# Mutations in a minibinder against a Paenibacillus GAF domain

The target is a GAF domain-containing protein from Paenibacillus, and the sequence shown may be a single domain of it. The binder is a helical miniprotein of 65 residues.

Target: MHRLTLLDEEALNRLHQNLTSDFTAIVLLTEPEGKLRVISSLGRRSERTSKLAFRPSQGIAQHVFKYGRKYMIDGSSLDLSGLRQACPLLLAERLKSIIAVPILHNKLPVGLIITGHRSNYTFTDTDIKRAQNEANVISQSINAFYPVSP

Starting binder: MSREAQRAQLQFRIRALMLAPKEDLSRRERRRIKRRARYYKRKYERLKKKYGGPDLDPELSEYLN

Predicted starting complex, target first:
Amino acid sequence: MHRLTLLDEEALNRLHQNLTSDFTAIVLLTEPEGKLRVISSLGRRSERTSKLAFRPSQGIAQHVFKYGRKYMIDGSSLDLSGLRQACPLLLAERLKSIIAVPILHNKLPVGLIITGHRSNYTFTDTDIKRAQNEANVISQSINAFYPVSP
Amino acid sequence: MSREAQRAQLQFRIRALMLAPKEDLSRRERRRIKRRARYYKRKYERLKKKYGGPDLDPELSEYLN
Repeated sequence: MHRLTLLDEEALNRLHQNLTSDFTAIVLLTEPEGKLRVISSLGRRSERTSKLAFRPSQGIAQHVFKYGRKYMIDGSSLDLSGLRQACPLLLAERLKSIIAVPILHNKLPVGLIITGHRSNYTFTDTDIKRAQNEANVISQSINAFYPVSP
Repeated sequence: MSREAQRAQLQFRIRALMLAPKEDLSRRERRRIKRRARYYKRKYERLKKKYGGPDLDPELSEYLN
């Protein structure tokens, strides 16, 4: 099971603070059941959040895992897919605007970092770049923990 | 690394390969992903044969059948 490093916790904190988010979390695949779980978070309001386990085929995770790309809902965009309502994490934390960025191991999605607001918030280009950069920090940490083998 | 940790790491690697985005991959690339996942499955089965322990998660086994 992957254990978070100090670098991972620092990345989480930087993203949360720099975007002034209401909630930020590292969400990873866990074994043996292959469920996504909130491994660490800031700004949690619900006790349910720490106990959530959901499939990579559900909600926002579906997009992130299927396409290997970020997913974003903000005050200037529509959630045309309805993925927000299918996502237990967004419901539990009452998030209205989010960025979810894949965490990668050897270019393969293994989780996501998610940050967001309980209000309609419009993310700037700088916010988006920061989220991607912090996801990269965590991805590099995971690659060091599970080295890429031939 | 403990045997439980080794089993978890092998399942983690297989699952990441199972879930990998495939929309832009050729048939050859998709077969390569599956071959790599089967390599980790064989390592899991050897670990199980040598030391015992739980079966590979049925979802992963089904993917690789």

The site combines nonpolar target side chains, including L29, F65, L108 and V110, with the acidic E31 and the tyrosines Y67 and Y146. The binder meets it mainly with helix 1 and the following loop. All structures and binding effects here are computed rather than measured, and may be mistaken. Each round mutates the best design so far, called the incumbent, and is judged against it.

## Helix 1 and the adjoining loop

Round 1 makes three mutations: Q to V at position 9, R to L at position 15 and L to V at position 17. Binder Q9 lies against target Y146, R15 touches target L29 and G34 and forms a salt bridge with E31, and L17 contacts target L108. On this prediction, the combination would make binding much weaker. The variant has no reliable placement on the target. Losing the salt bridge may contribute, as may valine's low helix propensity, but no single mutation can be blamed.

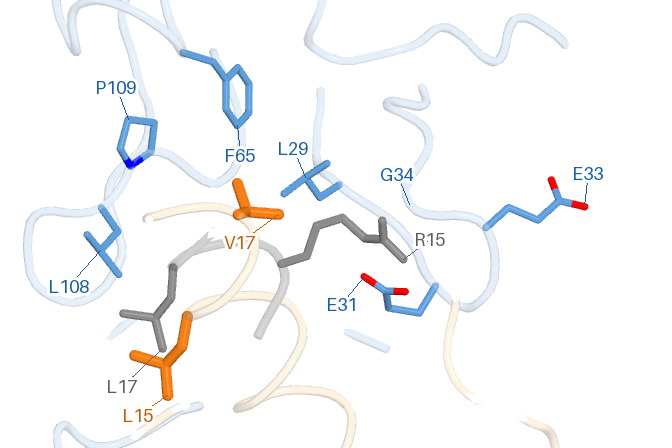
The mutations at positions 15 (R to L) and 17 (L to V), laid onto the earlier pose near target L29, E31 and L108, with old side chains gray, new ones orange and target residues blue. Dashes in these pictures mark polar contacts in a single prediction; the discussion ignores those that don't recur across predictions.

Round 2 changes Q to R at position 9, where the glutamine rests on target Y146. In this variant, predicted recognition of the target is poorer. Its pose is uncertain, so any reason is tentative, but a longer, charged side chain may fit less well beside the ring.

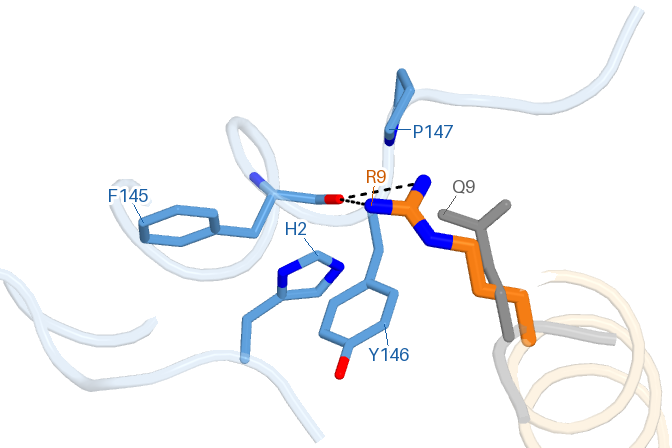
Q to R at position 9, with target F145, Y146 and P147.

Round 3 changes F to Y at position 12, which sits among target H105, V110 and Y146. Predicted affinity falls far below the incumbent's, and no dependable pose emerges. The only addition is a hydroxyl, which may lack room or a hydrogen-bond partner in this largely nonpolar recess.

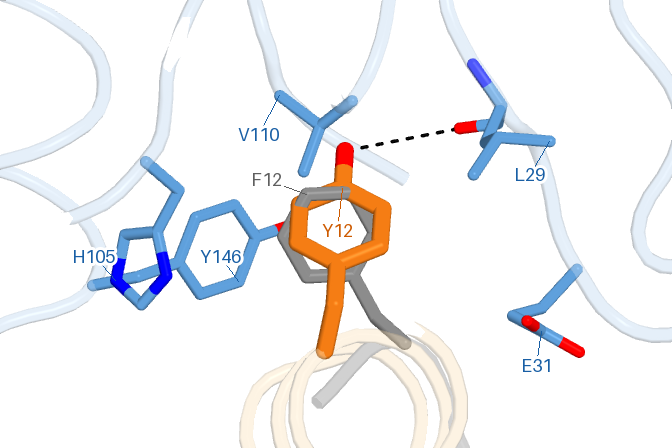
F to Y at position 12, with target H105, V110 and Y146.

Round 4 changes P to Y at position 21, a loop residue touching target K66, Y67 and P109. Here, modelled binding gets much worse, and the binder cannot be placed with confidence. Proline is compact and restricts the backbone, so tyrosine may both loosen the loop and crowd the contact.

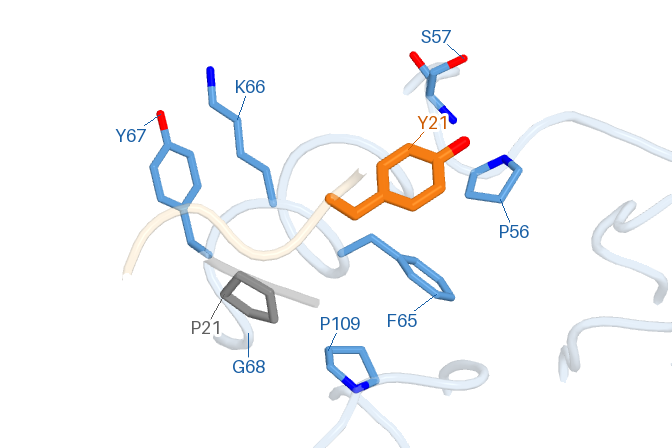
P to Y at position 21, laid onto the earlier pose beside target K66, Y67 and P109.

Round 5 changes L to Q at position 19, where the leucine meets target L29, P56 and F65. Predicted binding is severely impaired, with no trustworthy pose. A polar amide is probably a poor partner for this hydrophobic patch, since it would shed water without gaining hydrogen bonds.

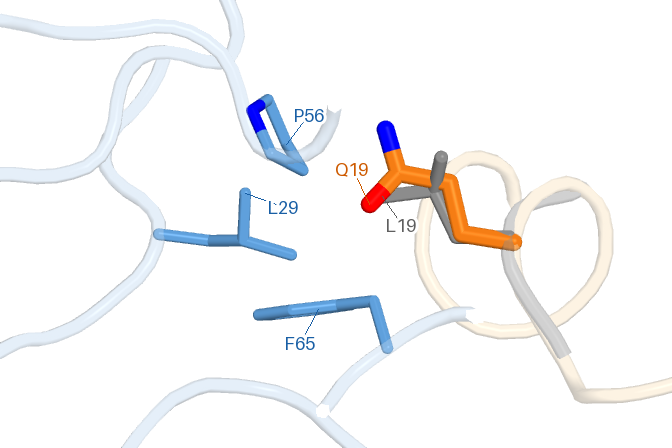
L to Q at position 19, laid onto the earlier pose beside target L29, P56 and F65.

Round 6 changes A to V at position 8, which only grazes target M1 and E31. The prediction is that this would weaken binding greatly, and the pose is unresolved. So slight a contact does not explain the result, although valine's branching next to the backbone may disturb helix 1. The starting design remains the incumbent.

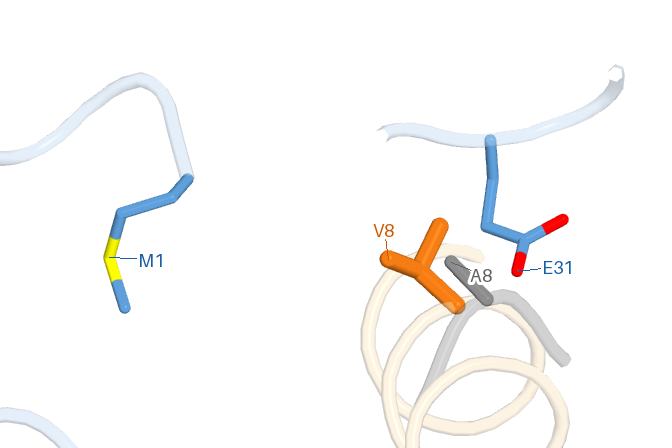
A to V at position 8, with target M1 and E31.

## The L108 contact and the edge at Y67 and R69

Round 7 changes L to M at position 17, the helix 1 residue against target L108. The variant is predicted to recognize the target better, and it becomes the incumbent. M17 keeps the L108 contact. Elsewhere, binder F12 trades target H105 for L29, R13 gains contact with target Y146, and R15 lies closer against target E31. The flexible, unbranched methionine may let the helix settle more favorably.

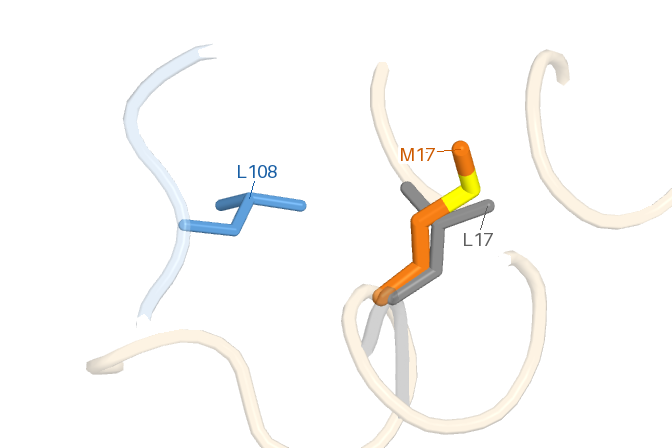
L to M at position 17, with target L108.

Round 8 changes D to E at position 24, a loop residue that forms a salt bridge with target R69. Computed affinity improves over the incumbent, and the mutation is carried forward. E24 preserves the salt bridge and also rests against target Y67, while binder E23 gains a backbone-to-backbone hydrogen bond with target K66. The extra methylene plausibly lets the acid reach R69 while the loop sits more snugly.

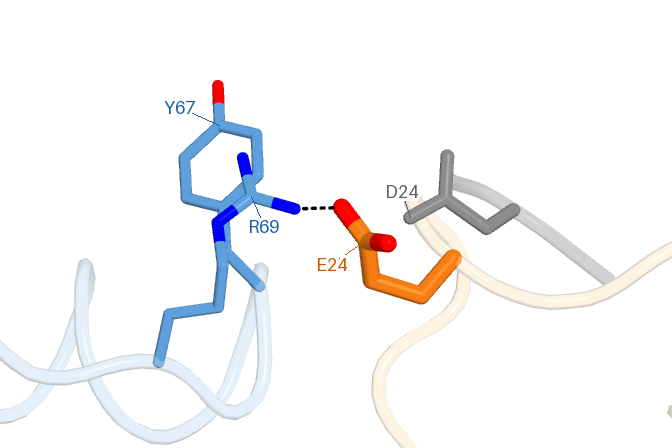
D to E at position 24, with target Y67 and R69.

## Polar and nonpolar contacts along the main binding face

Round 9 changes R to Q at position 13. The arginine touches target Y146 and hydrogen-bonds to the backbone of P147. Predicted binding stays about where it was, so the incumbent is kept. Q13 retains the backbone bond and replaces the Y146 contact with a hydrogen bond to target H105, while binder Q11 loses its hydrogen bond to target E31. These changes may roughly cancel, and a positive charge appears dispensable here.

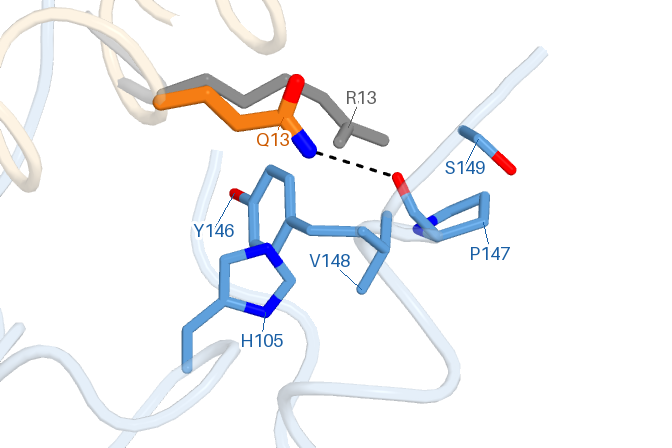
R to Q at position 13, with target H105, Y146 and P147.

Round 10 changes P to M at position 21, which in the incumbent nestles against target Y67, G68 and P109. Modelled binding is heavily impaired, and no credible pose is found. Since flexible methionine fares as poorly as aromatic tyrosine, proline's small size or backbone constraint probably matters more than hydrophobicity alone.

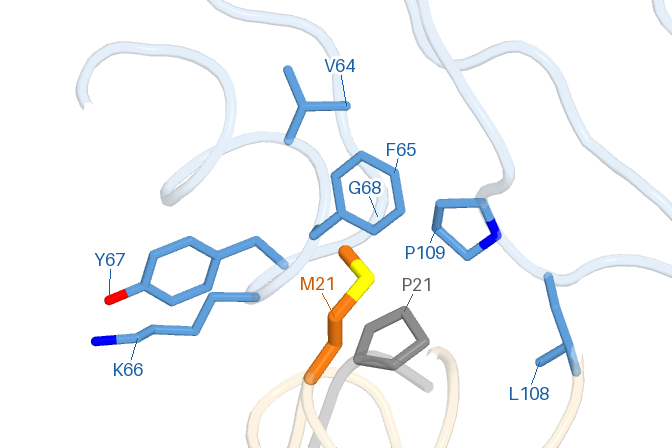
P to M at position 21, laid onto the earlier pose beside target Y67, G68 and P109.

Round 11 changes R to E at position 15, where the arginine lies along target L29, E31 and G34 and pairs with the E31 carboxylate. On this prediction, binding would be far weaker, with the binder's placement uncertain. Reversing the charge likely turns attraction to E31 into repulsion. This fits round 1, which also removed the arginine, though among other mutations.

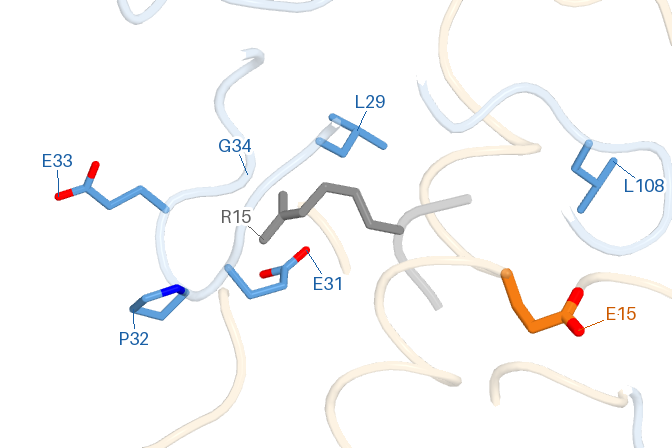
R to E at position 15, laid onto the earlier pose beside target L29, E31 and G34.

Round 12 changes A to L at position 16, where the alanine's methyl group touches target L108. Predicted recognition is much poorer, and the model settles on no reliable arrangement. The helix probably passes too close to the target here to accommodate leucine, even though the neighboring surface is nonpolar.

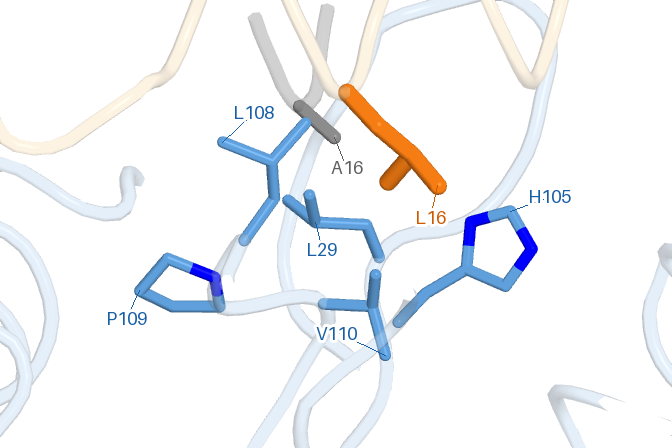
A to L at position 16, with target L108, P109 and V110.

Round 13 changes A to N at position 8, still only marginally in touch with target M1 and E31. Predicted affinity rises above the incumbent's, and this variant takes its place. N8 makes a definite contact with target E31. A small polar amide may suit this acidic rim, and the contrast with valine suggests that added bulk alone is not what helps.

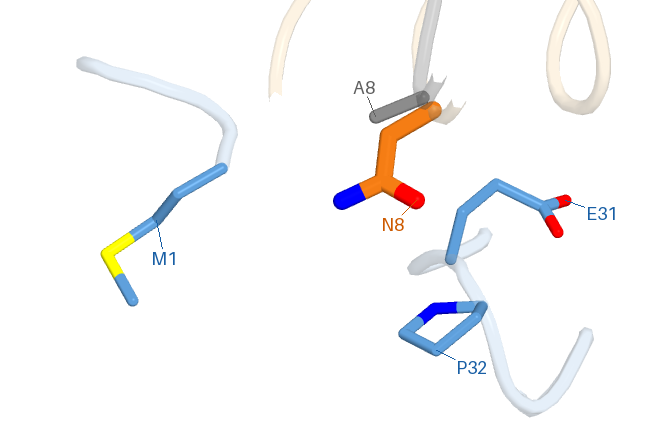
A to N at position 8, with target M1, E31 and P32.

Round 14 changes M to L at position 17, restoring the original residue against target L108. With this mutation, computed binding gets worse, so methionine stays. Leucine still touches L108, but binder F12 loses target L29. This mirrors round 7 and supports the inference that position 17 influences how the rest of the helix is seated.

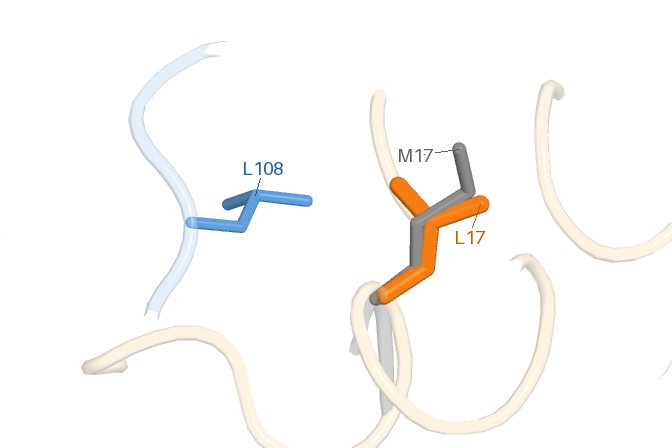
M to L at position 17, with target L108.

Round 15 changes F to S at position 12, whose ring now contacts target L29, H105, V110 and Y146. Predicted binding is greatly impaired, and no pose is well supported. Serine would leave most of the recess empty. Together with the tyrosine result, this suggests a need for a large side chain without a polar tip.

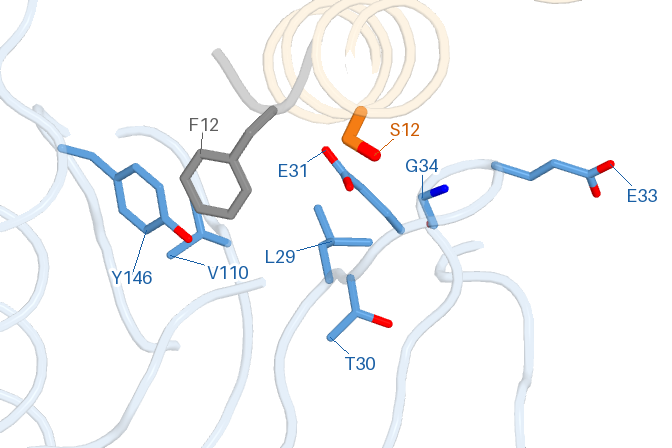
F to S at position 12, with target L29, V110 and Y146.

## The surface around P56 and the other binder helices

Round 16 makes three mutations: R to H at position 13, L to W at position 19 and K to E at position 43. Binder R13 touches target Y146 and bonds to the P147 backbone, L19 meets target L29, P56 and F65, and K43 in helix 2 has no persistent target contact. Together, the mutations are predicted to make binding stronger, and all three enter the incumbent.

H13 keeps Y146 but loses the backbone bond, W19 covers target P56, S57 and F65, and E43 still makes no lasting contact. In helix 2, binder Y39 now touches target S149 and Y40 hydrogen-bonds to its backbone, while F12 in helix 1 loses target L29. The broad indole may suit the patch where glutamine fared badly, but the gain cannot be assigned to any one mutation.

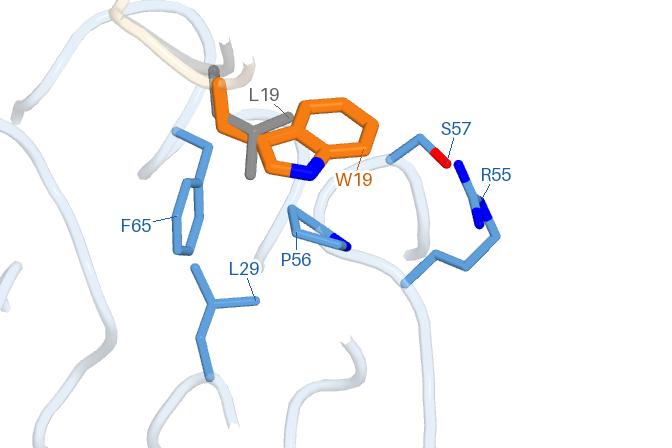
L to W at position 19, with target L29, P56, S57 and F65.

Round 17 changes E to I at position 59 in helix 3, where the incumbent's glutamate forms a salt bridge with target R55. In this variant, modelled recognition is far poorer. I59 lies against target E33 instead. Binder H13 gains a hydrogen bond to the target P147 backbone, but the Q9 contact with target Y146, the Q11 hydrogen bond to target E31 and the Y39 contact with target S149 all disappear. Exchanging an ion pair for a hydrocarbon beside an acid is the likely cost.

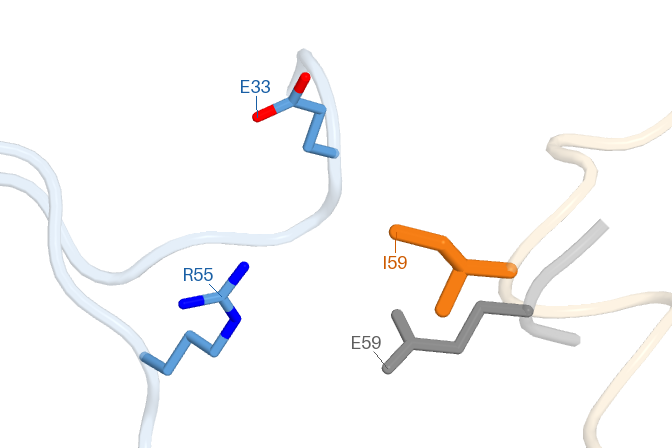
E to I at position 59, with target E33 and R55.

Round 18 changes E to Y at position 59, again replacing the partner of target R55. Predicted affinity drops far below the incumbent's. Y59 also lies against target E33. Binder F12 gains target I142, H13 bonds to the target P147 backbone and W19 reaches target L29, while N8 and Q11 lose their packing with target E31 and P21 loses target G68. Both replacements remove the salt bridge, which suggests that the charge matters and that new contacts elsewhere do not compensate.

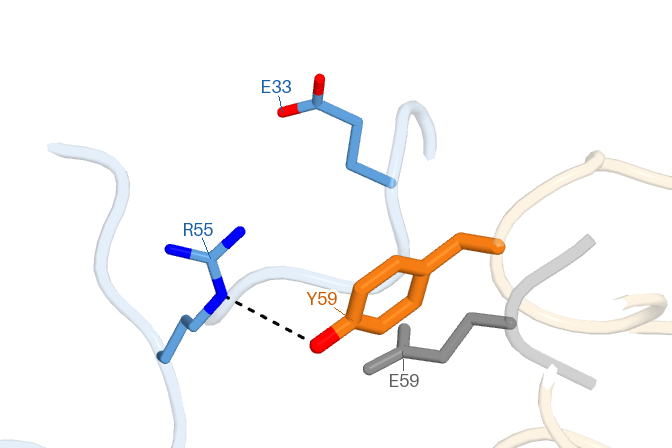
E to Y at position 59, with target E33 and R55.

## The interface as a whole

The best design is the one from round 16, carrying N8, H13, M17, W19, E24 and E43. It is predicted to bind far better than the starting design, and its interface is modelled with confidence.

Final binder: MSREAQRNQLQFHIRAMMWAPKEELSRRERRRIKRRARYYKREYERLKKKYGGPDLDPELSEYLN

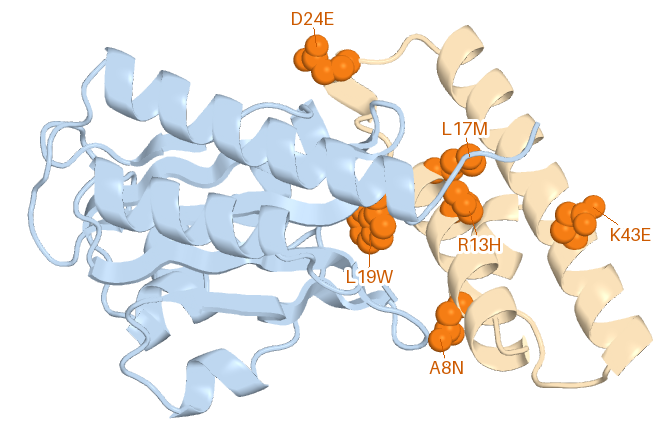
The final complex, with the target pale blue, the binder pale orange and side chains that differ from the start as orange spheres.

The predictions favor a closely fitted nonpolar center. The binder needs phenylalanine at position 12 against target H105, V110 and Y146, a small residue at 16, and methionine in preference to leucine at 17 against target L108. Position 19 suits a large hydrophobic side chain over target P56 and F65, although tryptophan is tested only alongside other mutations. Proline is favored at 21, against target Y67 and P109.

Around that center, the predictions favor complementary charges: binder R15 with target E31, E24 with target R69, and E59 with target R55. Neutral polar residues suit position 8 (asparagine) and position 9 (glutamine), while position 13 is more tolerant. They disfavor valine at 8, arginine at 9, hydroxyl-bearing side chains at 12, an acid at 15, added bulk at 16 or 21, glutamine at 19, and giving up the salt bridge at 59 for a hydrophobic contact.